# Side-chain changes in a minibinder for ribosomal protein S15

The target is 30S ribosomal protein S15 from Basidiomycota, or possibly one domain of it: MPKIRTTRTKKPPEGFEDIEGILDDYAKKMRDAENESHEGKRKTESLWPIMRISHTRSRYIYELYYKREAISKELYDWLLKEGYADNK

The starting design is an 89-residue minibinder: PPVHIQAMDLFFEFMEAAKNGTEDLVMLELLRAPDVGQAFLDFMDEFIAVANEDEAADEDPDDDPDRRLVRHFRPFSRRLRRRLARLAQ

Modelled complex:
Amino acid sequence: MPKIRTTRTKKPPEGFEDIEGILDDYAKKMRDAENESHEGKRKTESLWPIMRISHTRSRYIYELYYKREAISKELYDWLLKEGYADNK
Amino acid sequence: PPVHIQAMDLFFEFMEAAKNGTEDLVMLELLRAPDVGQAFLDFMDEFIAVANEDEAADEDPDDDPDRRLVRHFRPFSRRLRRRLARLAQ
Repeated sequence: MPKIRTTRTKKPPEGFEDIEGILDDYAKKMRDAENESHEGKRKTESLWPIMRISHTRSRYIYELYYKREAISKELYDWLLKEGYADNK
Repeated sequence: PPVHIQAMDLFFEFMEAAKNGTEDLVMLELLRAPDVGQAFLDFMDEFIAVANEDEAADEDPDDDPDRRLVRHFRPFSRRLRRRLARLAQ
């Protein structure tokens, strides 16, 4: 099940500001998908768009850390803890 | 990449493959990495449970392509579970 982005609870680690805008775009897309009319929609139909957006976000964060080495382990772990990406 | 990321990639590939009748190609990929296959299966089972709640409430799912697509999940999940069990032997 995809997670809805939660409100940030603490100061983010250094480097978050570089990706904050992209993560906010994902959060907006998920909010828009959640706020669409659900009249006549099945639970699965309401979940598909959110699942795809959440997965794309998780893949982006994975690529930043493992492929691009563009963020620190501290920031990566924090992003997982705060729910920006799925854990193993 | 992490196992759960690979599994979700293949989940969305399965959705497209089921529309085209090519889900056997996704089966082969899942069997090449049994831990990815198991993660796919675990996620699929959760989604099937949600879909079962929907079907209990709806008597005519055939007119909606998305609802027809969900009908492919249960047989595929059963096959994958059987194939993974054989690999573990």

The site on the target runs along a helical stretch. Arg42, Lys43, Thr44 and Glu45 form a polar end, and Leu47, Trp48 and Met51 a hydrophobic middle. Arg52, His55, Ser58, Arg59 and Tyr62 follow, with the tail residues Asp86, Asn87 and Lys88 nearby.

All structures and binding outcomes here are computed, and none is confirmed by measurement. Each change is made to the binder, starting from the best design so far, called the current lead.

1. What verdict would you give Pro2Met + Asp66Tyr? Neutral: predicted binding is about flat. In the binder's fourth helix, Tyr66 replaces a negative charge near the target's Glu45 and rests against Glu45 and Trp48. Near the binder's N-terminus, Met2 loses proline's contact with target Tyr62. A gain and a loss may cancel. The starting design remains the current lead.

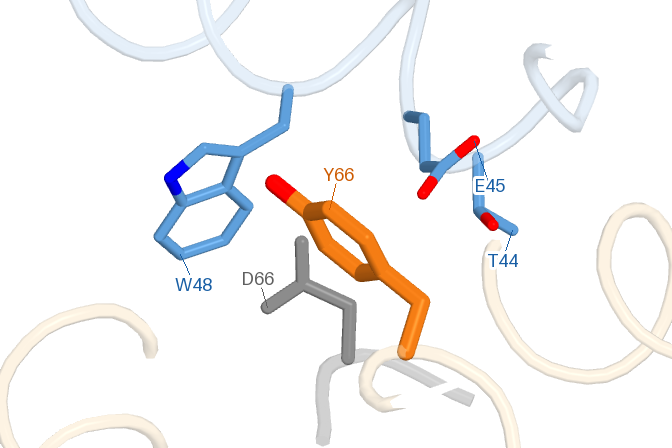
Asp66Tyr, with the old side chain in gray, the new one in orange, and target Thr44, Glu45 and Trp48 in blue. Only one of the repeated predictions is pictured each time, with dashes for its possible hydrogen bonds; the text counts only contacts that most of the models share.

2. Does Ile5Met + Asp66Met retain less affinity than the current lead? No, it is predicted to hold far more. In the first helix, Ile5 touches target His55 and Ser58, whereas the longer, flexible Met5 reaches Ser58, Arg59 and Tyr62. Met66 trades a likely repulsion from Glu45 for contact with Trp48. Either could drive the gain, and both carry forward.

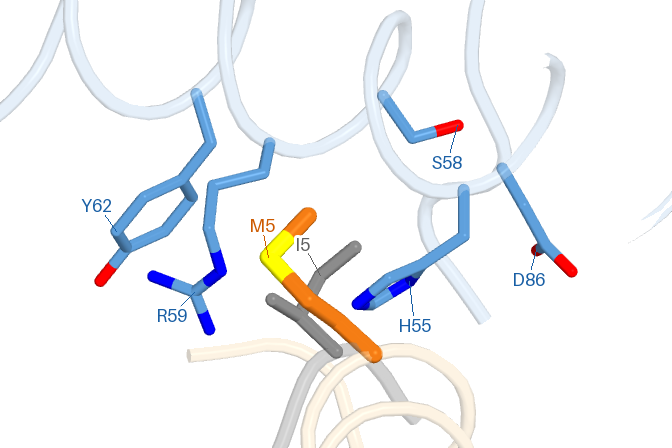
Ile5Met with target His55, Ser58, Arg59 and Tyr62.

3. Does Asp54Gln bring about stronger binding? No, modelled binding weakens sharply. Asp54, in the third helix, hydrogen-bonds to the backbone of target Lys43 and Thr44 and to the Thr44 side chain. Glutamine keeps the Lys43 bond but loses those to Thr44. A short carboxylate probably suits the exposed backbone amides where this target helix begins.

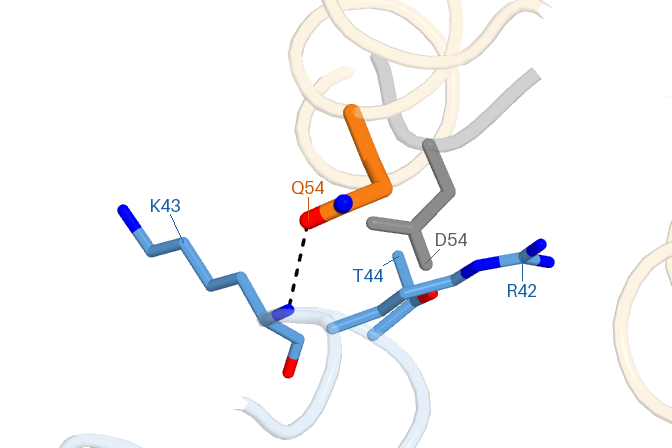
Asp54Gln with target Arg42, Lys43 and Thr44.

4. Does Phe43Ile make the binder stick better? Yes, predicted binding improves, and this becomes the current lead. The binder's Phe43, in the third helix, has no steady target contact, and isoleucine only grazes Met51. The backbone of binder Asp62 also gains a hydrogen bond to Arg42. These small differences do not clearly explain the result.

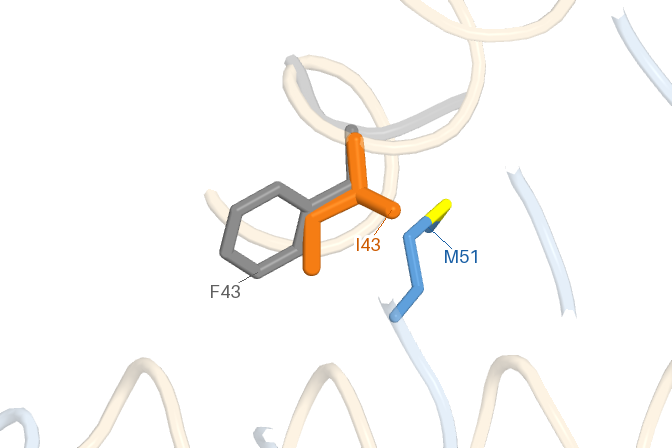
Phe43Ile with target Met51.

5. Is Pro2Leu bad news for binding? Yes, the prediction is worse. Leucine still meets target Tyr62 but loses Asn87, and the binder's Val3 and His4 lose their backbone hydrogen bonds with Lys88. Proline's rigid ring may help align this end of the binder with the target's tail.

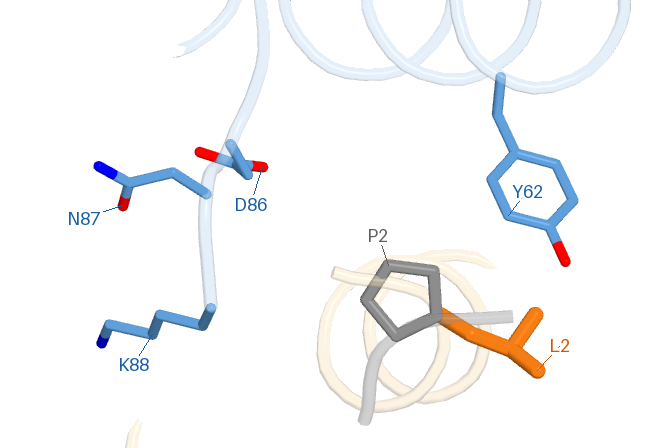
Pro2Leu with target Tyr62, Asp86, Asn87 and Lys88.

6. How would you judge Val3Glu + Phe47Trp? Unfavourable: computed binding goes down. In the third helix, Trp47 touches the same target residues as phenylalanine: Thr44, Leu47, Trp48 and Met51. Glu3 and its neighbour His4 lose their backbone bonds with Lys88. The looser tail or the bulkier ring could be responsible.

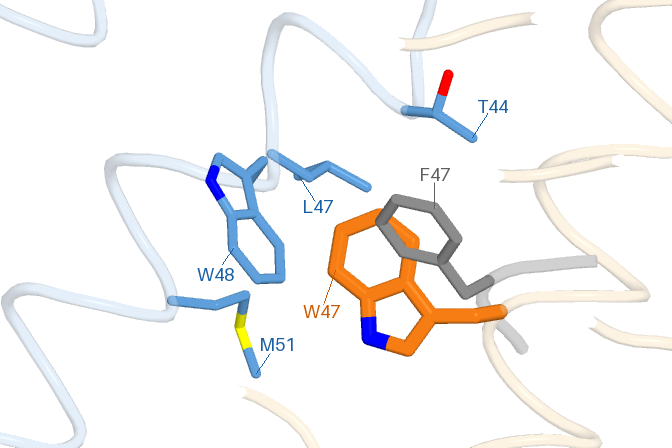
Phe47Trp with target Thr44, Leu47, Trp48 and Met51.

7. Does Met5Trp + Ala51Leu hold less affinity than the current lead? Yes, far less is predicted. Trp5 gives up target Ser58 while adding contact with Asp86 and a hydrogen bond to His55, which binder Met8 no longer touches. In the third helix, Leu51 presses against Thr44, which alanine only brushes. Despite the new contacts, either larger residue may crowd its neighbours.

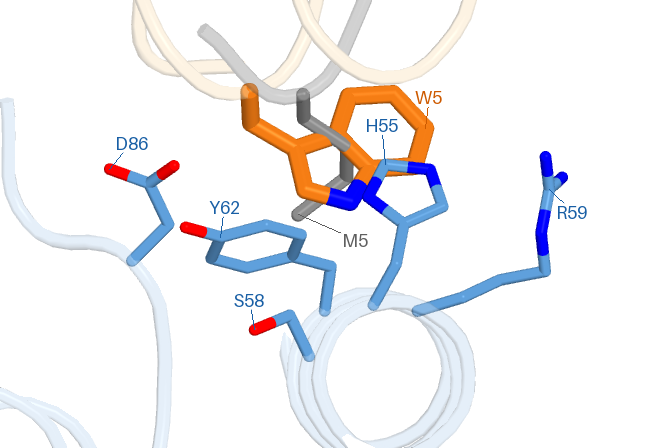
Met5Trp with target His55, Ser58, Arg59, Tyr62 and Asp86.

8. Does Phe12Tyr + Asp54Gln strengthen binding? No, it is expected to be much weaker. Tyr12, in the first helix, swaps target Met51 for Trp48 and hydrogen-bonds to the backbone of Arg52. Gln54 again loses the bonds to Thr44. Since Asp54Gln is so costly alone, this design says little about the tyrosine.

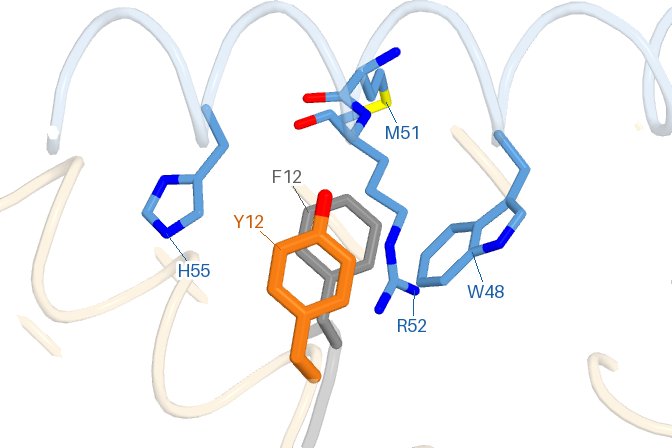
Phe12Tyr with target Trp48, Met51, Arg52 and His55.

9. In your view, does His4Tyr help the binder stick? No, predicted binding stays roughly where it was, and histidine is kept. At the start of the first helix, tyrosine leans on target Asp86 instead of Lys88 but preserves the backbone hydrogen bond with Lys88. That bond needs no particular side chain, which may explain the tolerance.

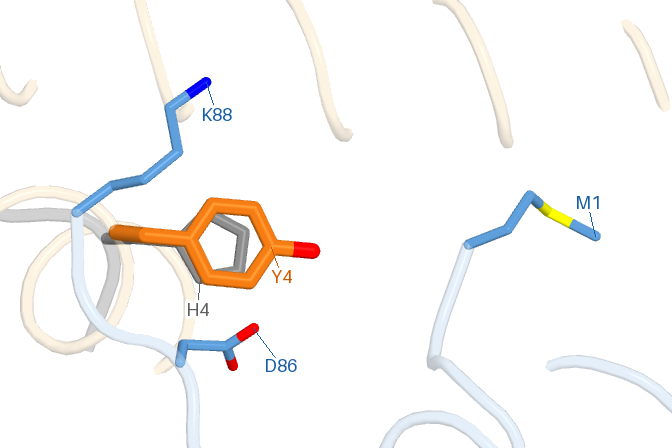
His4Tyr with target Met1, Asp86 and Lys88.

10. Is Glu53Ala bad news for the binder? No, the prediction is neither good nor bad, and the current lead stands. Alanine removes a salt bridge from the third helix to target Lys43. Such bridges often contribute little when water can solvate both charges, as may be the case here.

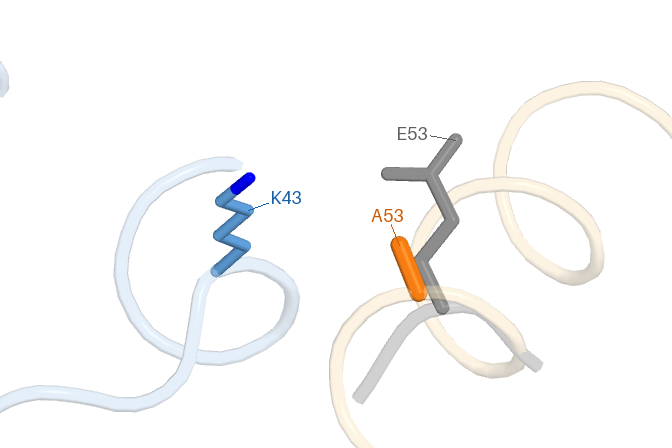
Glu53Ala with target Lys43.

11. What is your verdict on Met66Gln? Neutral: modelled binding is about level, so methionine stays. In the current lead, Met66 lies against target Thr44, Glu45 and Trp48, while glutamine touches only Glu45. Hydrophobic contact from this position therefore seems dispensable.

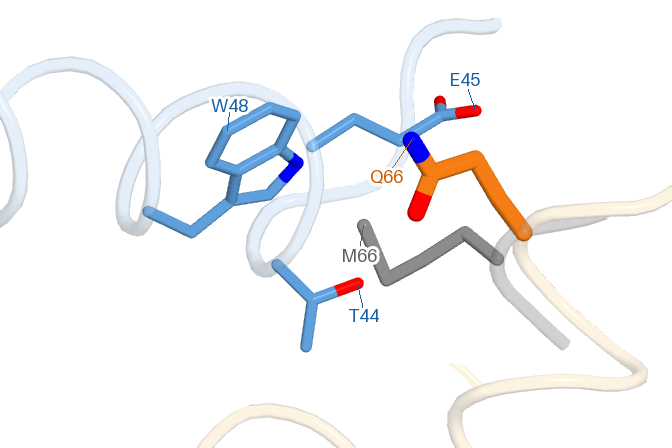
Met66Gln with target Thr44, Glu45 and Trp48.

12. Does Asp54Tyr + Pro61Asp retain less affinity? Yes, its computed affinity is far lower. Tyr54 rests against target Lys43 and Thr44 without any of aspartate's hydrogen bonds. Asp61, in a binder loop, gains a salt bridge to Arg42, while the distant backbone pairing with Lys88 disappears. Given the third design, losing Asp54 is the likeliest cause.

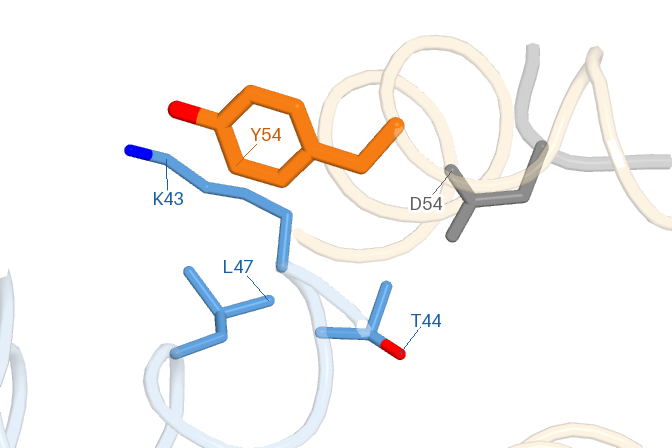
Asp54Tyr with target Lys43, Thr44 and Leu47, the old binder overlaid on the new pose.

13. Does Met5Trp + Ala51Ser produce stronger binding? No, predicted binding falls steeply. Trp5 trades target Ser58 for His55, and Ser51, like alanine, only skims Thr44. Tryptophan fares badly whether position 51 is large or small, which points to its bulk as the problem, though it is not tested alone.

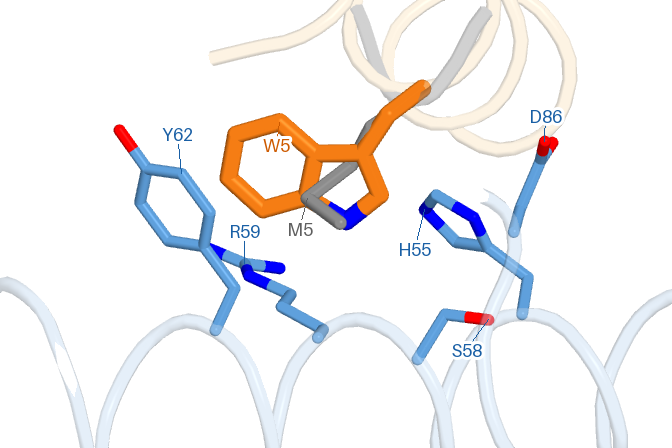
Met5Trp with target His55, Ser58, Arg59 and Tyr62.

14. Does Pro61Gly make the binder stick better? No, computed binding hardly moves, and proline is kept. Both residues make only glancing contact with target Arg42. Glycine is much more flexible, so stiffness at this point in the loop appears unimportant.

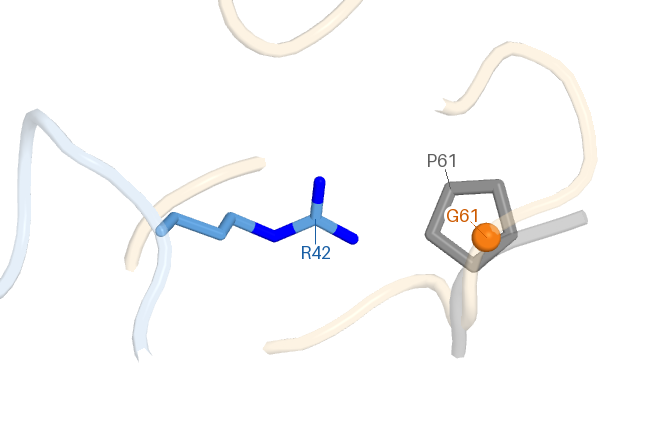
Pro61Gly with target Arg42.

15. Does Pro2Tyr + Glu53Gly spell bad news for binding? Yes, the prediction is far worse. Tyr2 keeps target Tyr62 but loses Asn87, and binder His4 loses its backbone bond with Lys88. Gly53 drops the Lys43 salt bridge, which alanine suggests is expendable. Losing the proline, or weakening the third helix with glycine, is a more plausible cause.

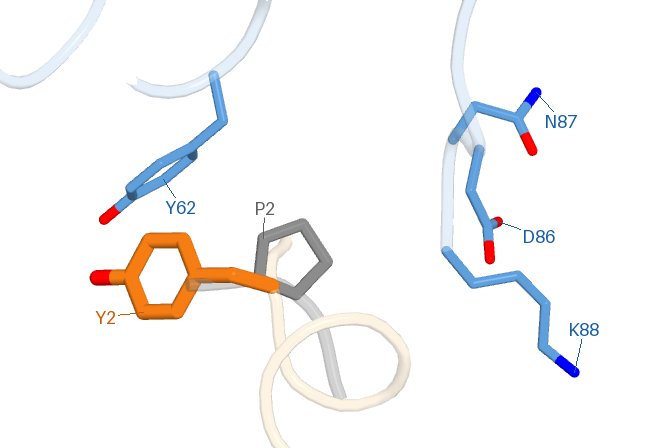
Pro2Tyr with target Tyr62, Asp86, Asn87 and Lys88.

16. How would you rate Val3Leu + Glu53Asp? Neutral: predicted binding is essentially flat, and neither change is kept. Leu3 preserves the backbone bond with target Lys88. The shorter Asp53 scarcely reaches Lys43, again suggesting that the salt bridge matters little.

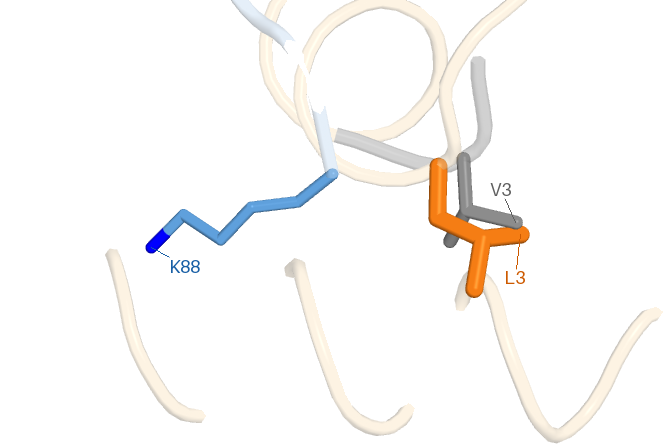
Val3Leu with target Lys88.

17. Does Asp62Tyr retain less affinity than the current lead? No, it is predicted to retain about the same, and aspartate stays. This loop position hydrogen-bonds to target Arg42 through its backbone, which tyrosine does too. The side chain seems to have little role.

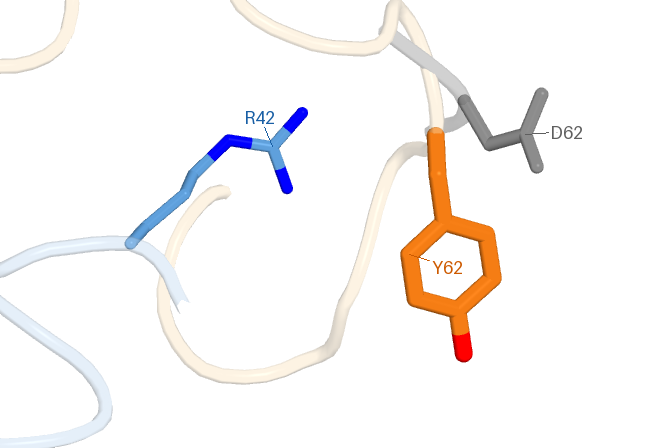
Asp62Tyr with target Arg42.

18. Does Phe11Tyr + Glu53Phe bring about stronger binding? No, modelled binding weakens greatly. Tyr11, in the first helix, still touches target Met51, and Phe53 lies against Lys43 in place of the salt bridge. Binder Phe47, however, loses Trp48. The new hydroxyl may disturb the hydrophobic cluster, but the two changes cannot be separated.

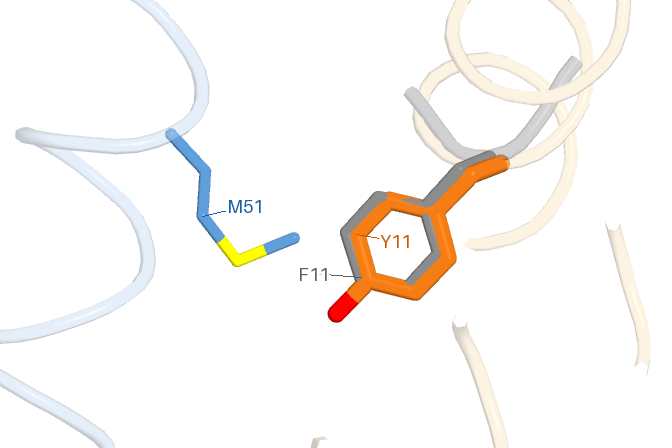
Phe11Tyr with target Met51.

19. Does Met15Gly + Asp64Ser help the binder stick? Yes, predicted binding improves, and both changes are kept. In the first helix, Gly15 gives up most of methionine's contact with target Trp48, while binder Phe11 and Phe12 now meet that ring. In the loop, Ser64 loses a salt bridge to Arg42 but removes a negative charge near Glu45. Closer aromatic packing, reduced repulsion or both may account for the gain.

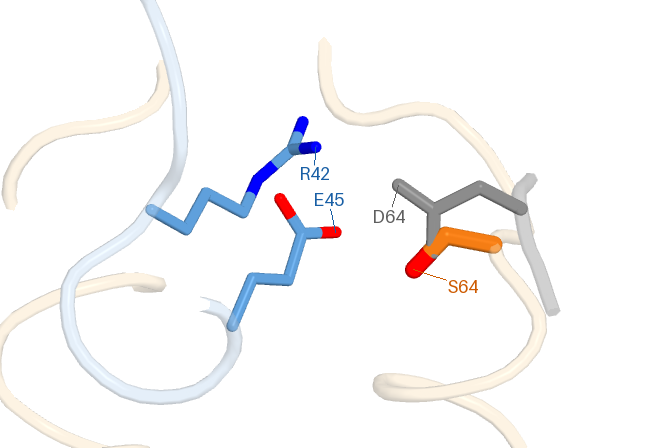
Asp64Ser with target Arg42 and Glu45.

The best design overall is Ile5Met + Met15Gly + Phe43Ile + Asp64Ser + Asp66Met. Its interface is confidently modelled, and it is predicted to bind far better than the start.

Its sequence is: PPVHMQAMDLFFEFGEAAKNGTEDLVMLELLRAPDVGQAFLDIMDEFIAVANEDEAADEDPDDSPMRRLVRHFRPFSRRLRRRLARLAQ

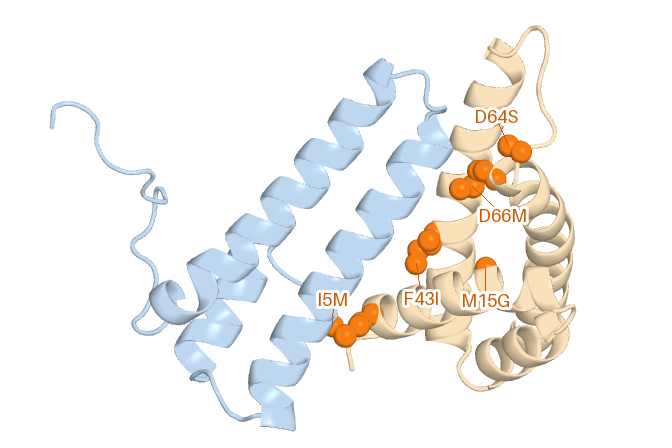
The final complex, with the target in pale blue, the binder in pale orange and side chains that differ from the start as orange spheres.

What does this target want from a binder? At the site's polar end, the predictions favour a short hydrogen-bond acceptor, Asp54, against target Lys43 and Thr44. In the middle, they favour nonpolar cover for Trp48 and Met51, supplied by the binder's Met8, Phe11, Phe12 and Phe47, with isoleucine preferred to phenylalanine at binder position 43. At the far end, they favour a flexible Met5 along Ser58, Arg59 and Tyr62, proline at position 2, and a backbone that pairs with Lys88. Binder Asp9 also engages His55 and Arg59, though no design tests it.

The favoured designs have uncharged residues at binder positions 64 and 66, near target Glu45, and a small one at 15, although those gains, like that with Met5, come from paired changes. The salt bridge from position 53 looks optional. The predictions argue most clearly against replacing Asp54 or putting leucine at position 2. With less certainty, they also argue against tryptophan at 5 or 47, glutamate at 3, tyrosine at 2 or 11, and glycine or phenylalanine at 53.